The target is a DUF2470 domain-containing protein from Entotheonella.

Target sequence: MTDNRFDPETERYMVDYMNQNHSASVYWYARTYGDLWDAENASMLSIDKEGMELNVEMPDGERQIRIVFDHVLEDDDDAQSTLIEMSMKAREIIMNRAEQRRQEAG

Starting nanobody, numbered sequentially along the chain: QVQLVETGGGLVQAGGSLRLSCVASGGTLGIRIMGWFRQAPGKERDFVAGIRWFSGSTYYQDSVKGRFTISRDNAKNTVYLQMNSLKPEDTAVYYCKADRLVSGRSGETDDVWGRGTLVTVSS

Backbone model:
């Protein structure tokens, strides 16, 4: 089977860092890439070189989703850069959706 | 902007220990590597130890391996340098440094330095 995992200690550092320092980004990932626009909160459960698992708090309970990256991550730097780019893109998606809804309501 | 503040320097006898701290403030998602450099009088600033902020991988100059340990506390945005078995040769001003990613995927970074903290090891 394909072994696209990070070393377990490395993965734990990555997950902890995102949950402790960048929880807003994780929440944005769930809403945008996960298409869970009514999500109330989210946390990262795991990350590998192909994607990440999120726990998402919904009005009707918790669910687990997987977000797949647009490439197989090469290393730690690529993982960090990819998550930064996804945060920037997610913010744009959120802003564009809010503008579109305002125009449609108007 | 990221700002770095070092603490923990001082005078210590050979064989002793010190722990340096470096607190990062500002946005930290873009920090790639944080580390410690040192500069003895009349010498160039030399790498001591580094830690990848996101993944936790560590790196050490050969002369400090086994004596110094770099670590971090994510909740406090702080990097530590535990210095054990100190020698007079370790006397220097110790600087904290952070590399920030400038534009995502590229290897281009923007360096941030602290003010430094003096460590003096007496014989």
């Amino acid at each position: 089977m394909t072994d696209n995992r990070f070393d377990p200690e490395t993965e734990r550092y990555m997950v902890d860092y995102m949950n402790q320092n960048h929880s807003a980004s994780v929440y944005w990932y769930a809403r945008t890439y996960g298409d869970l626009w009514d999500a109330e909160n989210a946390s990262m459960l795991s990350i590998d070189k192909e994607g990440m698992e999120l726990n998402v708090e919904m009005p009707d309970g918790e669910r687990q989703i997987r977000i797949v990256f647009d490439h197989v991550l090469e290393d730690d730097d690529d993982a960090q850069s990819t998550l930064i780019e996804m945060s920037m893109k997610a913010r744009e998606i959120i802003m564009n959706r809010a503008e579109q809804r305002r125009q449609e309501a108007g | 902007q990221v700002q770095l503040v070092e603490t923990g320097g001082g005078l210590v006898q050979a064989g002793g220990s010190l722990r340096l701290s470096c607190v990062a403030s500002g946005g930290t998602l873009g920090i790639r590597i944080m580390g410690w450099f040192r500069q003895a009088p009349g010498k160039e600033r030399d790498f001591v130890a580094g830690i990848r902020w996101f993944s936790g991988s560590t790196y050490y100059q050969d002369s400090v391996k086994g004596r110094f340990t770099i670590s971090r506390d994510n909740a406090k945005n702080t990097v530590y340098l535990q210095m054990n078995s100190l020698k007079p040769e370790d006397t220097a001003v110790y600087y904290c440094k952070a590399d920030r990613l400038v534009s995502g995927r590229s290897g281009e970074t923007d360096d941030v330095w602290g003010r430094g903290t003096l460590v003096t090891v007496s014989s």

All structures and binding outcomes here are predicted from models of the complex, not measured.

## Mutant 1

The first edits to the binder are Leu29→Ile/Arg52→Lys/Gly56→Asp, in CDR1 and CDR2. The starting design, which serves as the parent sequence, cannot be placed reliably on the target, so its contacts are unknown. Engineered into it, these edits loosen predicted binding. The mutant's placement is also uncertain, leaving no structural explanation.

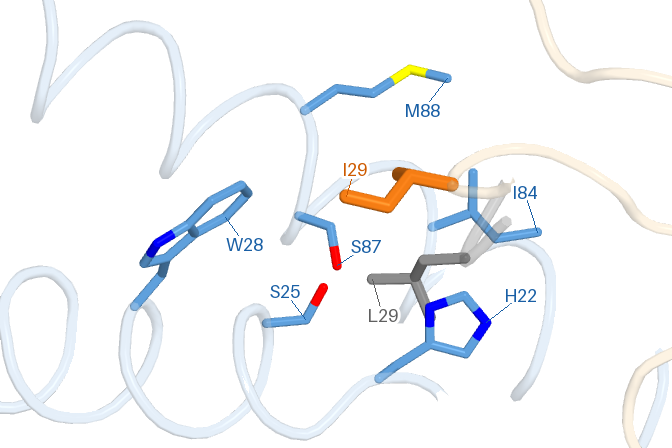
Leu29→Ile near target His22 and Ile84, with the old binder overlaid on the new pose (old side chain gray, new orange, target residues blue). Here and below, any dashes link polar atoms that lie close in one sampled model; the description keeps to bonds found in a majority of the models.

## Mutant 2

Arg32→Lys/Ser55→Gly/Arg105→Trp changes a residue of unknown role in each CDR. With these edits, computed binding comes out weaker than for the parent sequence. No dependable pose emerges to show why.

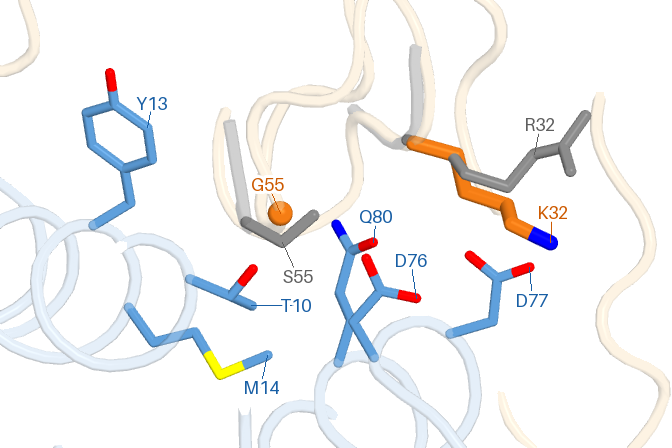
Ser55→Gly and Arg32→Lys, with target Tyr13, Asp76, Asp77 and Gln80.

## Mutant 3

Gly30→Thr/Phe54→His replaces a flexible CDR1 residue and a hydrophobic CDR2 ring, neither with known partners. The expectation is that the pair weakens binding. The binder's position remains unresolved.

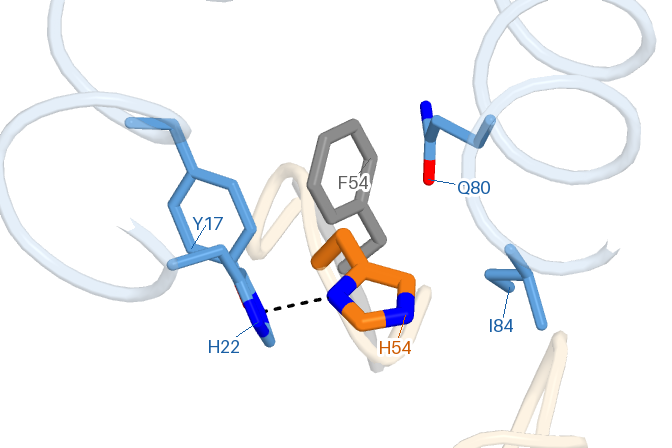
Phe54→His near target Tyr17 and Gln80, with the old binder overlaid on the new pose.

## Mutant 4

Thr28→Leu/Ser55→Val swaps two hydroxyl-bearing residues, their contacts also unknown, for hydrophobic ones. Evaluated in the model, the pair neither helps nor hurts binding appreciably. The pose is still unsettled, and the parent sequence stays.

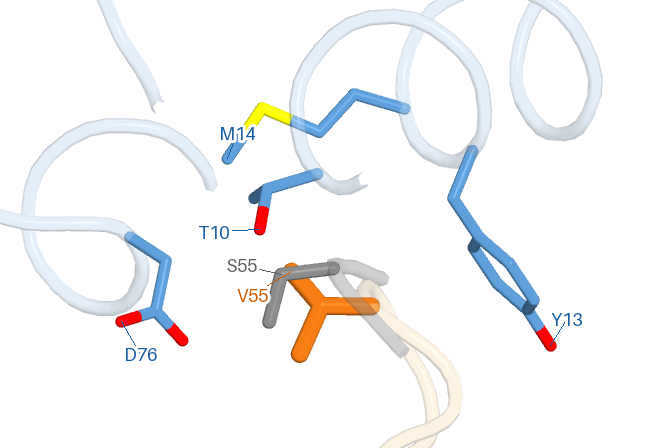
Ser55→Val, with target Thr10, Tyr13, Met14 and Asp76.

## Mutant 5

Arg52→Lys/Ser55→Ala keeps a positive charge and removes a hydroxyl in the still unplaced CDR2. Introducing the pair greatly raises predicted affinity, and this mutant becomes the parent sequence.

A well-defined complex now appears. Binder Lys52 forms salt bridges with target Asp76 and Asp77, and both Lys52 and Ala55 rest against Asp76. A flexible cation beside a small side chain plausibly suits this acidic stretch of helix. Lys52 was also in mutant 1, however, so any benefit seems to depend on the accompanying residues.

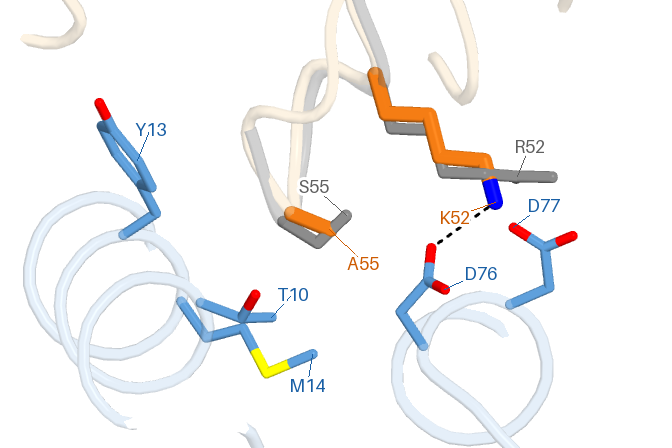
Ser55→Ala and Arg52→Lys, with target Asp76 and Asp77.

## Mutant 6

Leu101→Ile/Arg105→Asn alters CDR3, where Leu101 lies against target Gln80 and Arg105 has no consistent partner. Engineered into the parent sequence, the edits loosen modelled binding and are dropped.

Ile101 reaches target Ile84 as well as Gln80, Asn105 stays unengaged, and binder Arg32 loses its packing against target Asp77. That indirect loss may outweigh the added contact.

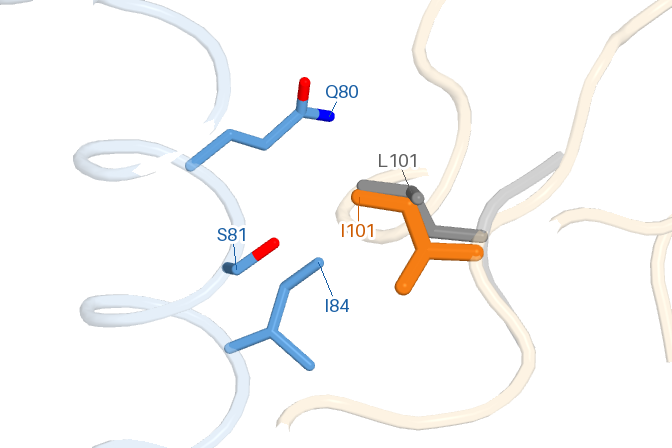
Leu101→Ile, with target Gln80, Ser81 and Ile84.

## Mutant 7

Phe54→Ser/Arg105→Lys changes the unengaged arginine and a ring nestled among target Met14, Tyr17, Met18, Ala79, Gln80 and Leu83. With these edits, predicted binding comes out far weaker than for the parent sequence.

The binder no longer settles into a defined position, probably because small, polar serine cannot fill this largely hydrophobic pocket between helices.

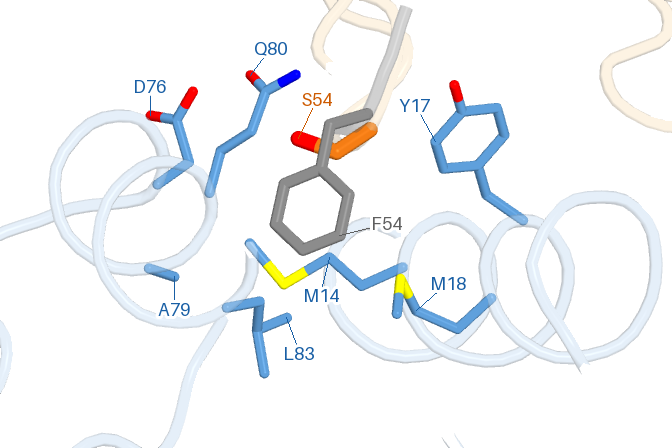
Phe54→Ser overlaid on the parent pose, with target Met14, Tyr17, Met18 and Leu83.

## Mutant 8

In Thr28→Val/Phe54→Leu/Ala55→Ile, the pocket residue changes along with Thr28, which makes a backbone hydrogen bond to target Tyr17, and Ala55, which touches target Asp76. The prediction is that this set greatly weakens binding.

The pose again becomes uncertain. Hydrophobicity alone may not replace a flat ring at position 54, although the other edits could share the blame.

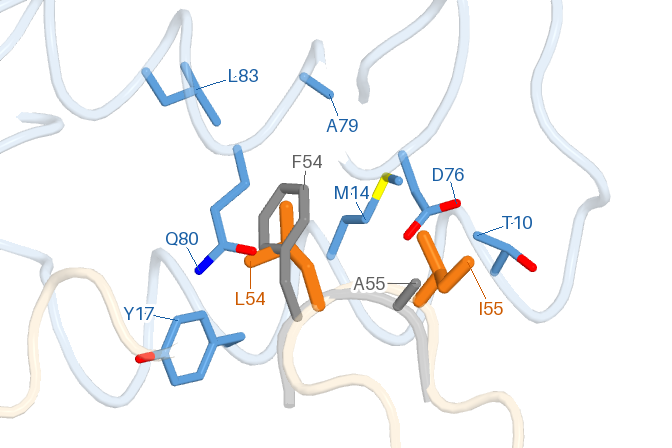
Phe54→Leu and Ala55→Ile overlaid on the parent pose, with target Met14, Tyr17 and Asp76.

## Mutant 9

Next comes Leu29→Glu/Trp53→Phe. Leu29 contacts target Met18, His22 and Ile84, with backbone hydrogen bonds to His22 and Gln80, while Trp53 leans on target Tyr17. On evaluation, the pair helps predicted binding and is carried forward.

Phe53 still meets Tyr17, but Glu29 retains only packing against His22. The hydrogen bonds from binder Thr28 to target Tyr17 and from binder Asn77 to target Asn21 also disappear. A smaller ring appears sufficient at position 53, but these contacts do not explain the gain.

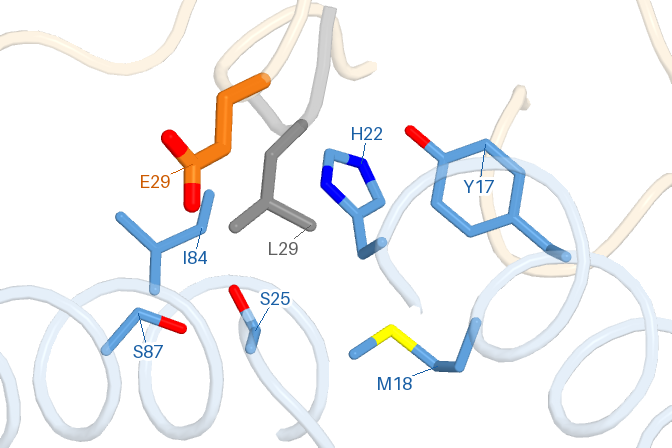
Leu29→Glu, with target Met18, His22 and Ile84.

## Mutant 10

Leu101→Ile/Ser103→Gly/Glu108→Pro lies wholly in CDR3. Of the old residues, only Leu101 holds a steady contact, with target Gln80. Introducing the set raises computed affinity, giving a new parent sequence.

Ile101 spans target Gln80, Ser81 and Ile84, Gly103 grazes target Met88, and Pro108 has no regular partner. Binder Arg105 now packs against and hydrogen-bonds to target His71 and forms a salt bridge with target Asp78. Glycine and proline may reshape the loop to bring this arginine into reach. That would fit mutant 6, which had Ile101 but lacked these residues.

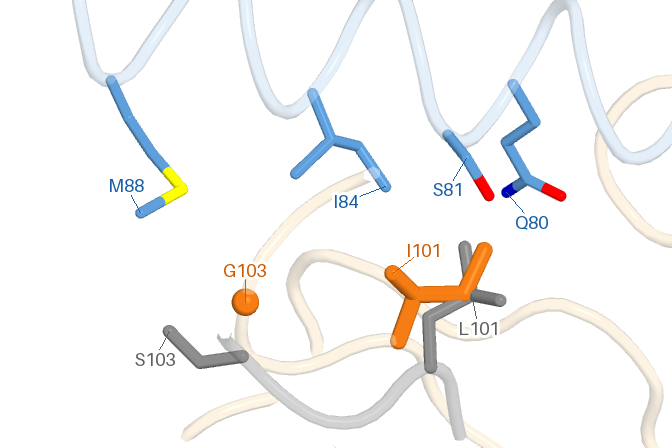
Leu101→Ile and Ser103→Gly, with target Gln80, Ser81, Ile84 and Met88.

## Mutant 11

Arg32→Pro/Lys52→Asn/Ala55→Asp changes the residues facing target Asp76 and Asp77. Arg32 pairs with Asp77, Lys52 pairs with both, and Ala55 touches Asp76. Engineered into the parent sequence, the edits sharply loosen predicted binding.

No reliable pose survives. Removing positive charges and adding a carboxylate probably turns attraction into repulsion, and proline may also distort CDR1.

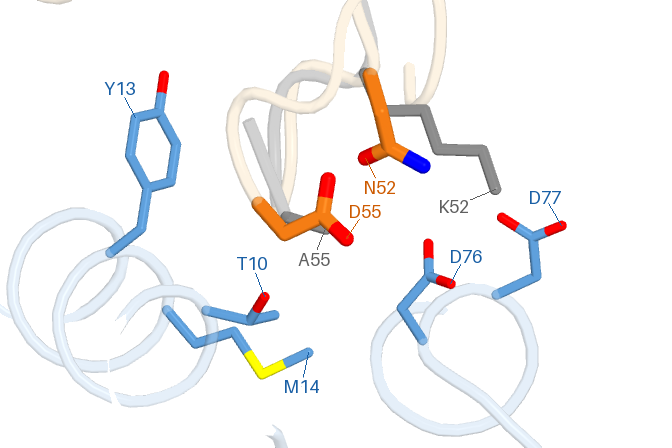
Ala55→Asp and Lys52→Asn overlaid on the parent pose, with target Asp76 and Asp77.

## Mutant 12

Phe53→Leu/Gly56→Asn replaces the ring against target Tyr17 and a glycine that brushes target Tyr13. With this pair, modelled binding comes out much weaker than for the parent sequence.

Leu53 still meets Tyr17, and Asn56 rests on Tyr13. Binder Arg32, however, loses its salt bridge to target Asp77, while binder Arg105 trades target Asp78 for Asp70. Altered packing at the tyrosines may shift the binder enough to disturb charge pairs elsewhere.

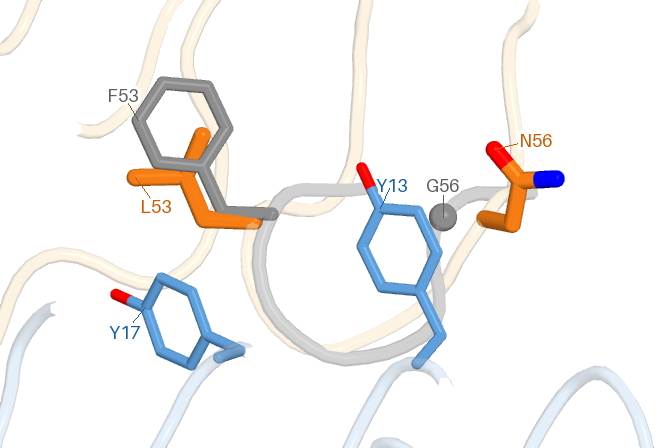
Phe53→Leu and Gly56→Asn, with target Tyr13 and Tyr17.

## Mutant 13

Arg32→Gln/Ile101→Leu/Gly104→Ala alters a partner of target Asp77, the isoleucine against target Gln80, Ser81 and Ile84, and a glycine skimming target Ser81, Ile84, Glu85 and Met88. The expectation is that these edits greatly weaken binding.

Gln32 touches Gln80 in place of the salt bridge, Leu101 loses Gln80, and Ala104 makes no lasting contact. Binder Arg105 also releases target His71 and Asp78. Lost charge pairing and a displaced CDR3 are both plausible causes.

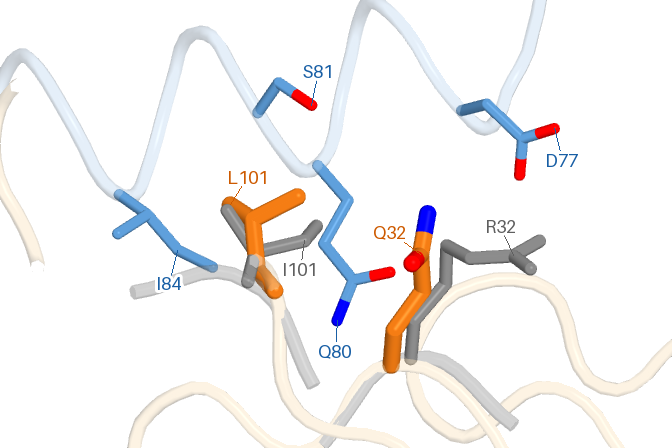
Ile101→Leu and Arg32→Gln, with target Asp77, Gln80, Ser81 and Ile84.

## Mutant 14

Phe54→Ile/Ile101→Gly changes the ring in the target's hydrophobic pocket and the side chain against target Gln80, Ser81 and Ile84. Evaluated in the model, the pair hurts binding severely.

The binder cannot be placed with confidence. Isoleucine probably fits the pocket poorly, and glycine offers no side chain to the helix.

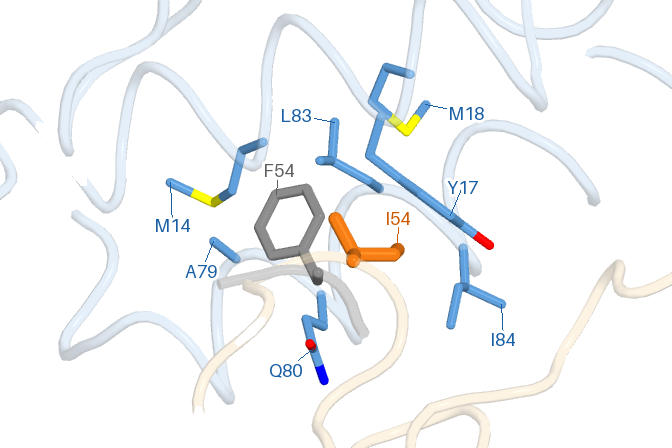
Phe54→Ile, with target Met14, Tyr17, Met18 and Leu83.

## Mutant 15

Ile31→Leu/Arg32→Leu/Phe53→Val involves, respectively, a backbone hydrogen bond to target Gln80, the salt bridge to Asp77 and packing against Tyr17. Introducing these edits markedly lowers predicted affinity.

Leu31 keeps the backbone bond and Val53 still touches Tyr17, but Leu32 only rests against Gln80. Binder Asn74 gains contact with target Gln20, while binder Arg72 and Ile101 lose their packing against target Tyr17 and Gln80, respectively. Binder Arg105 also loses its hydrogen bond to target His71. The missing charge and ring may together unsettle the interface.

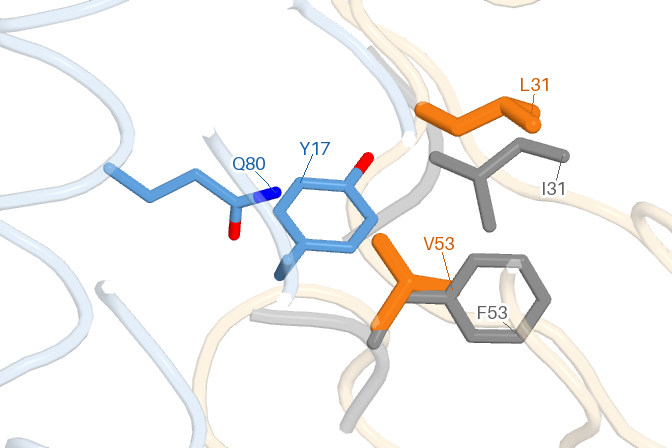
Phe53→Val and Ile31→Leu, with target Tyr17 and Gln80.

## Mutant 16

Phe53→Leu/Phe54→Val/Gly103→Ser replaces the ring on target Tyr17, the ring in the pocket and the glycine near target Met88. Engineered into the parent sequence, the set greatly loosens computed binding.

The pose becomes indeterminate, as with the other replacements of Phe54 in a well-placed parent, suggesting that the pocket needs its aromatic occupant.

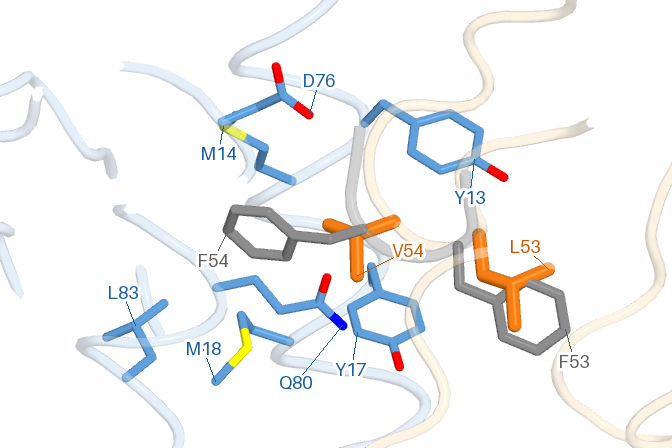
Phe54→Val and Phe53→Leu overlaid on the parent pose, with target Met14, Tyr17 and Leu83.

## Mutant 17

Arg32→Tyr/Ala55→Ile/Ile101→Lys changes residues facing target Asp77, Asp76 and the helix around Ser81, respectively. With these edits, predicted binding comes out far weaker than for the parent sequence.

Tyr32 meets target Gln80, and Ile55 reaches target Thr10 and Met14 as well as Asp76. Lys101 lies along target Ser81 and Ile84, hydrogen-bonding to the serine. These contacts apparently cannot repay the lost salt bridges to target Asp77 and Asp78. Binder Ile31 also loses its backbone bond to Gln80, and binder Arg105 its packing against target Glu85.

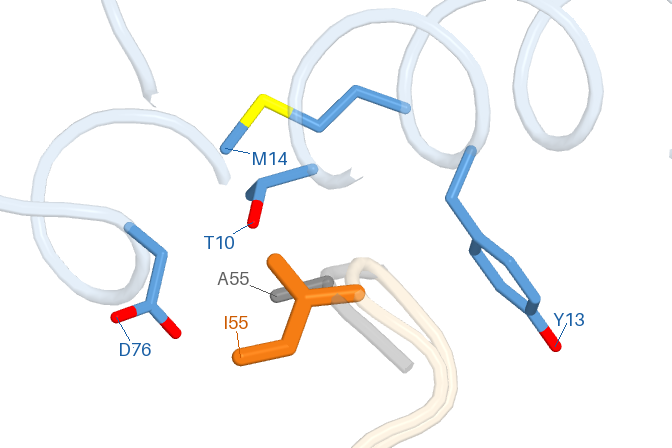
Ala55→Ile, with target Thr10, Tyr13, Met14 and Asp76.

## Mutant 18

Gly56→Thr/Ile101→Val enlarges the residue brushing target Tyr13 and shortens the one against target Gln80, Ser81 and Ile84. On evaluation, the pair substantially hurts predicted binding and is dropped.

Thr56 and binder Arg72 now lean on Tyr13, and binder Glu29 gains packing against target His22. Val101, however, only grazes Ser81, and binder Arg32 loses its bridge to target Asp77. That bridge also broke in mutant 12, hinting that a side chain at position 56 shifts the binder.

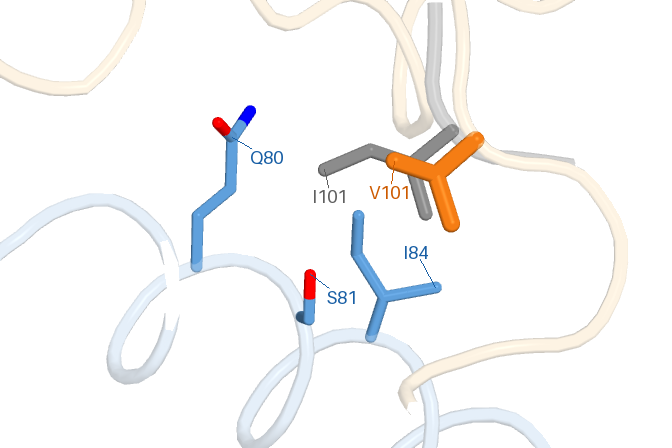
Ile101→Val, with target Gln80, Ser81 and Ile84.

## What the predictions favor

The best design is mutant 10, predicted to bind far better than the starting nanobody. It carries Leu29→Glu/Arg52→Lys/Trp53→Phe/Ser55→Ala/Leu101→Ile/Ser103→Gly/Glu108→Pro.

Final sequence: QVQLVETGGGLVQAGGSLRLSCVASGGTEGIRIMGWFRQAPGKERDFVAGIKFFAGSTYYQDSVKGRFTISRDNAKNTVYLQMNSLKPEDTAVYYCKADRIVGGRSGPTDDVWGRGTLVTVSS

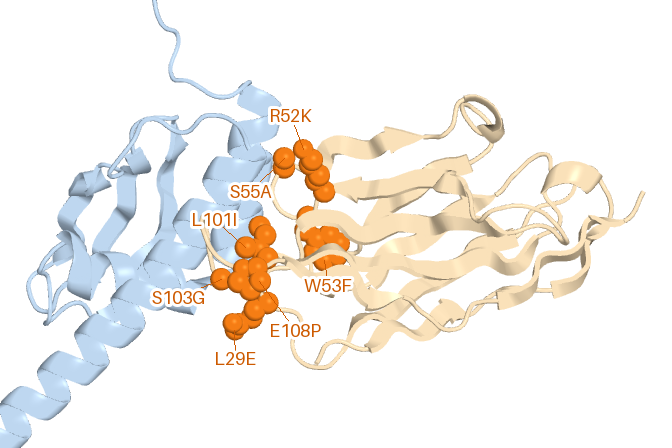
The final complex, with the target pale blue, the binder pale orange and side chains that differ from the start as orange spheres.

Every mutant combines edits, so preferences at single positions are inferences. The predictions favor an aromatic center, with binder Phe54 in the pocket lined by target Met14, Tyr17, Met18 and Leu83, and Phe53 against Tyr17. Around it they favor positive charges: binder Lys52 and Arg32 facing target Asp76 and Asp77, and Arg105 reaching target Asp78 and His71. Binder Ile101 supplies branched hydrophobic packing near target Ile84. Further support comes from the backbone bond between binder Ile31 and target Gln80, and from framework Arg72 against target Tyr17 and Asn21.

Small residues seem preferred at binder positions 55, 56, 103 and 104. The models argue against replacing either ring with an aliphatic side chain, shortening Ile101, or neutralizing the charges that face the acidic helix, even when an edit adds contacts elsewhere.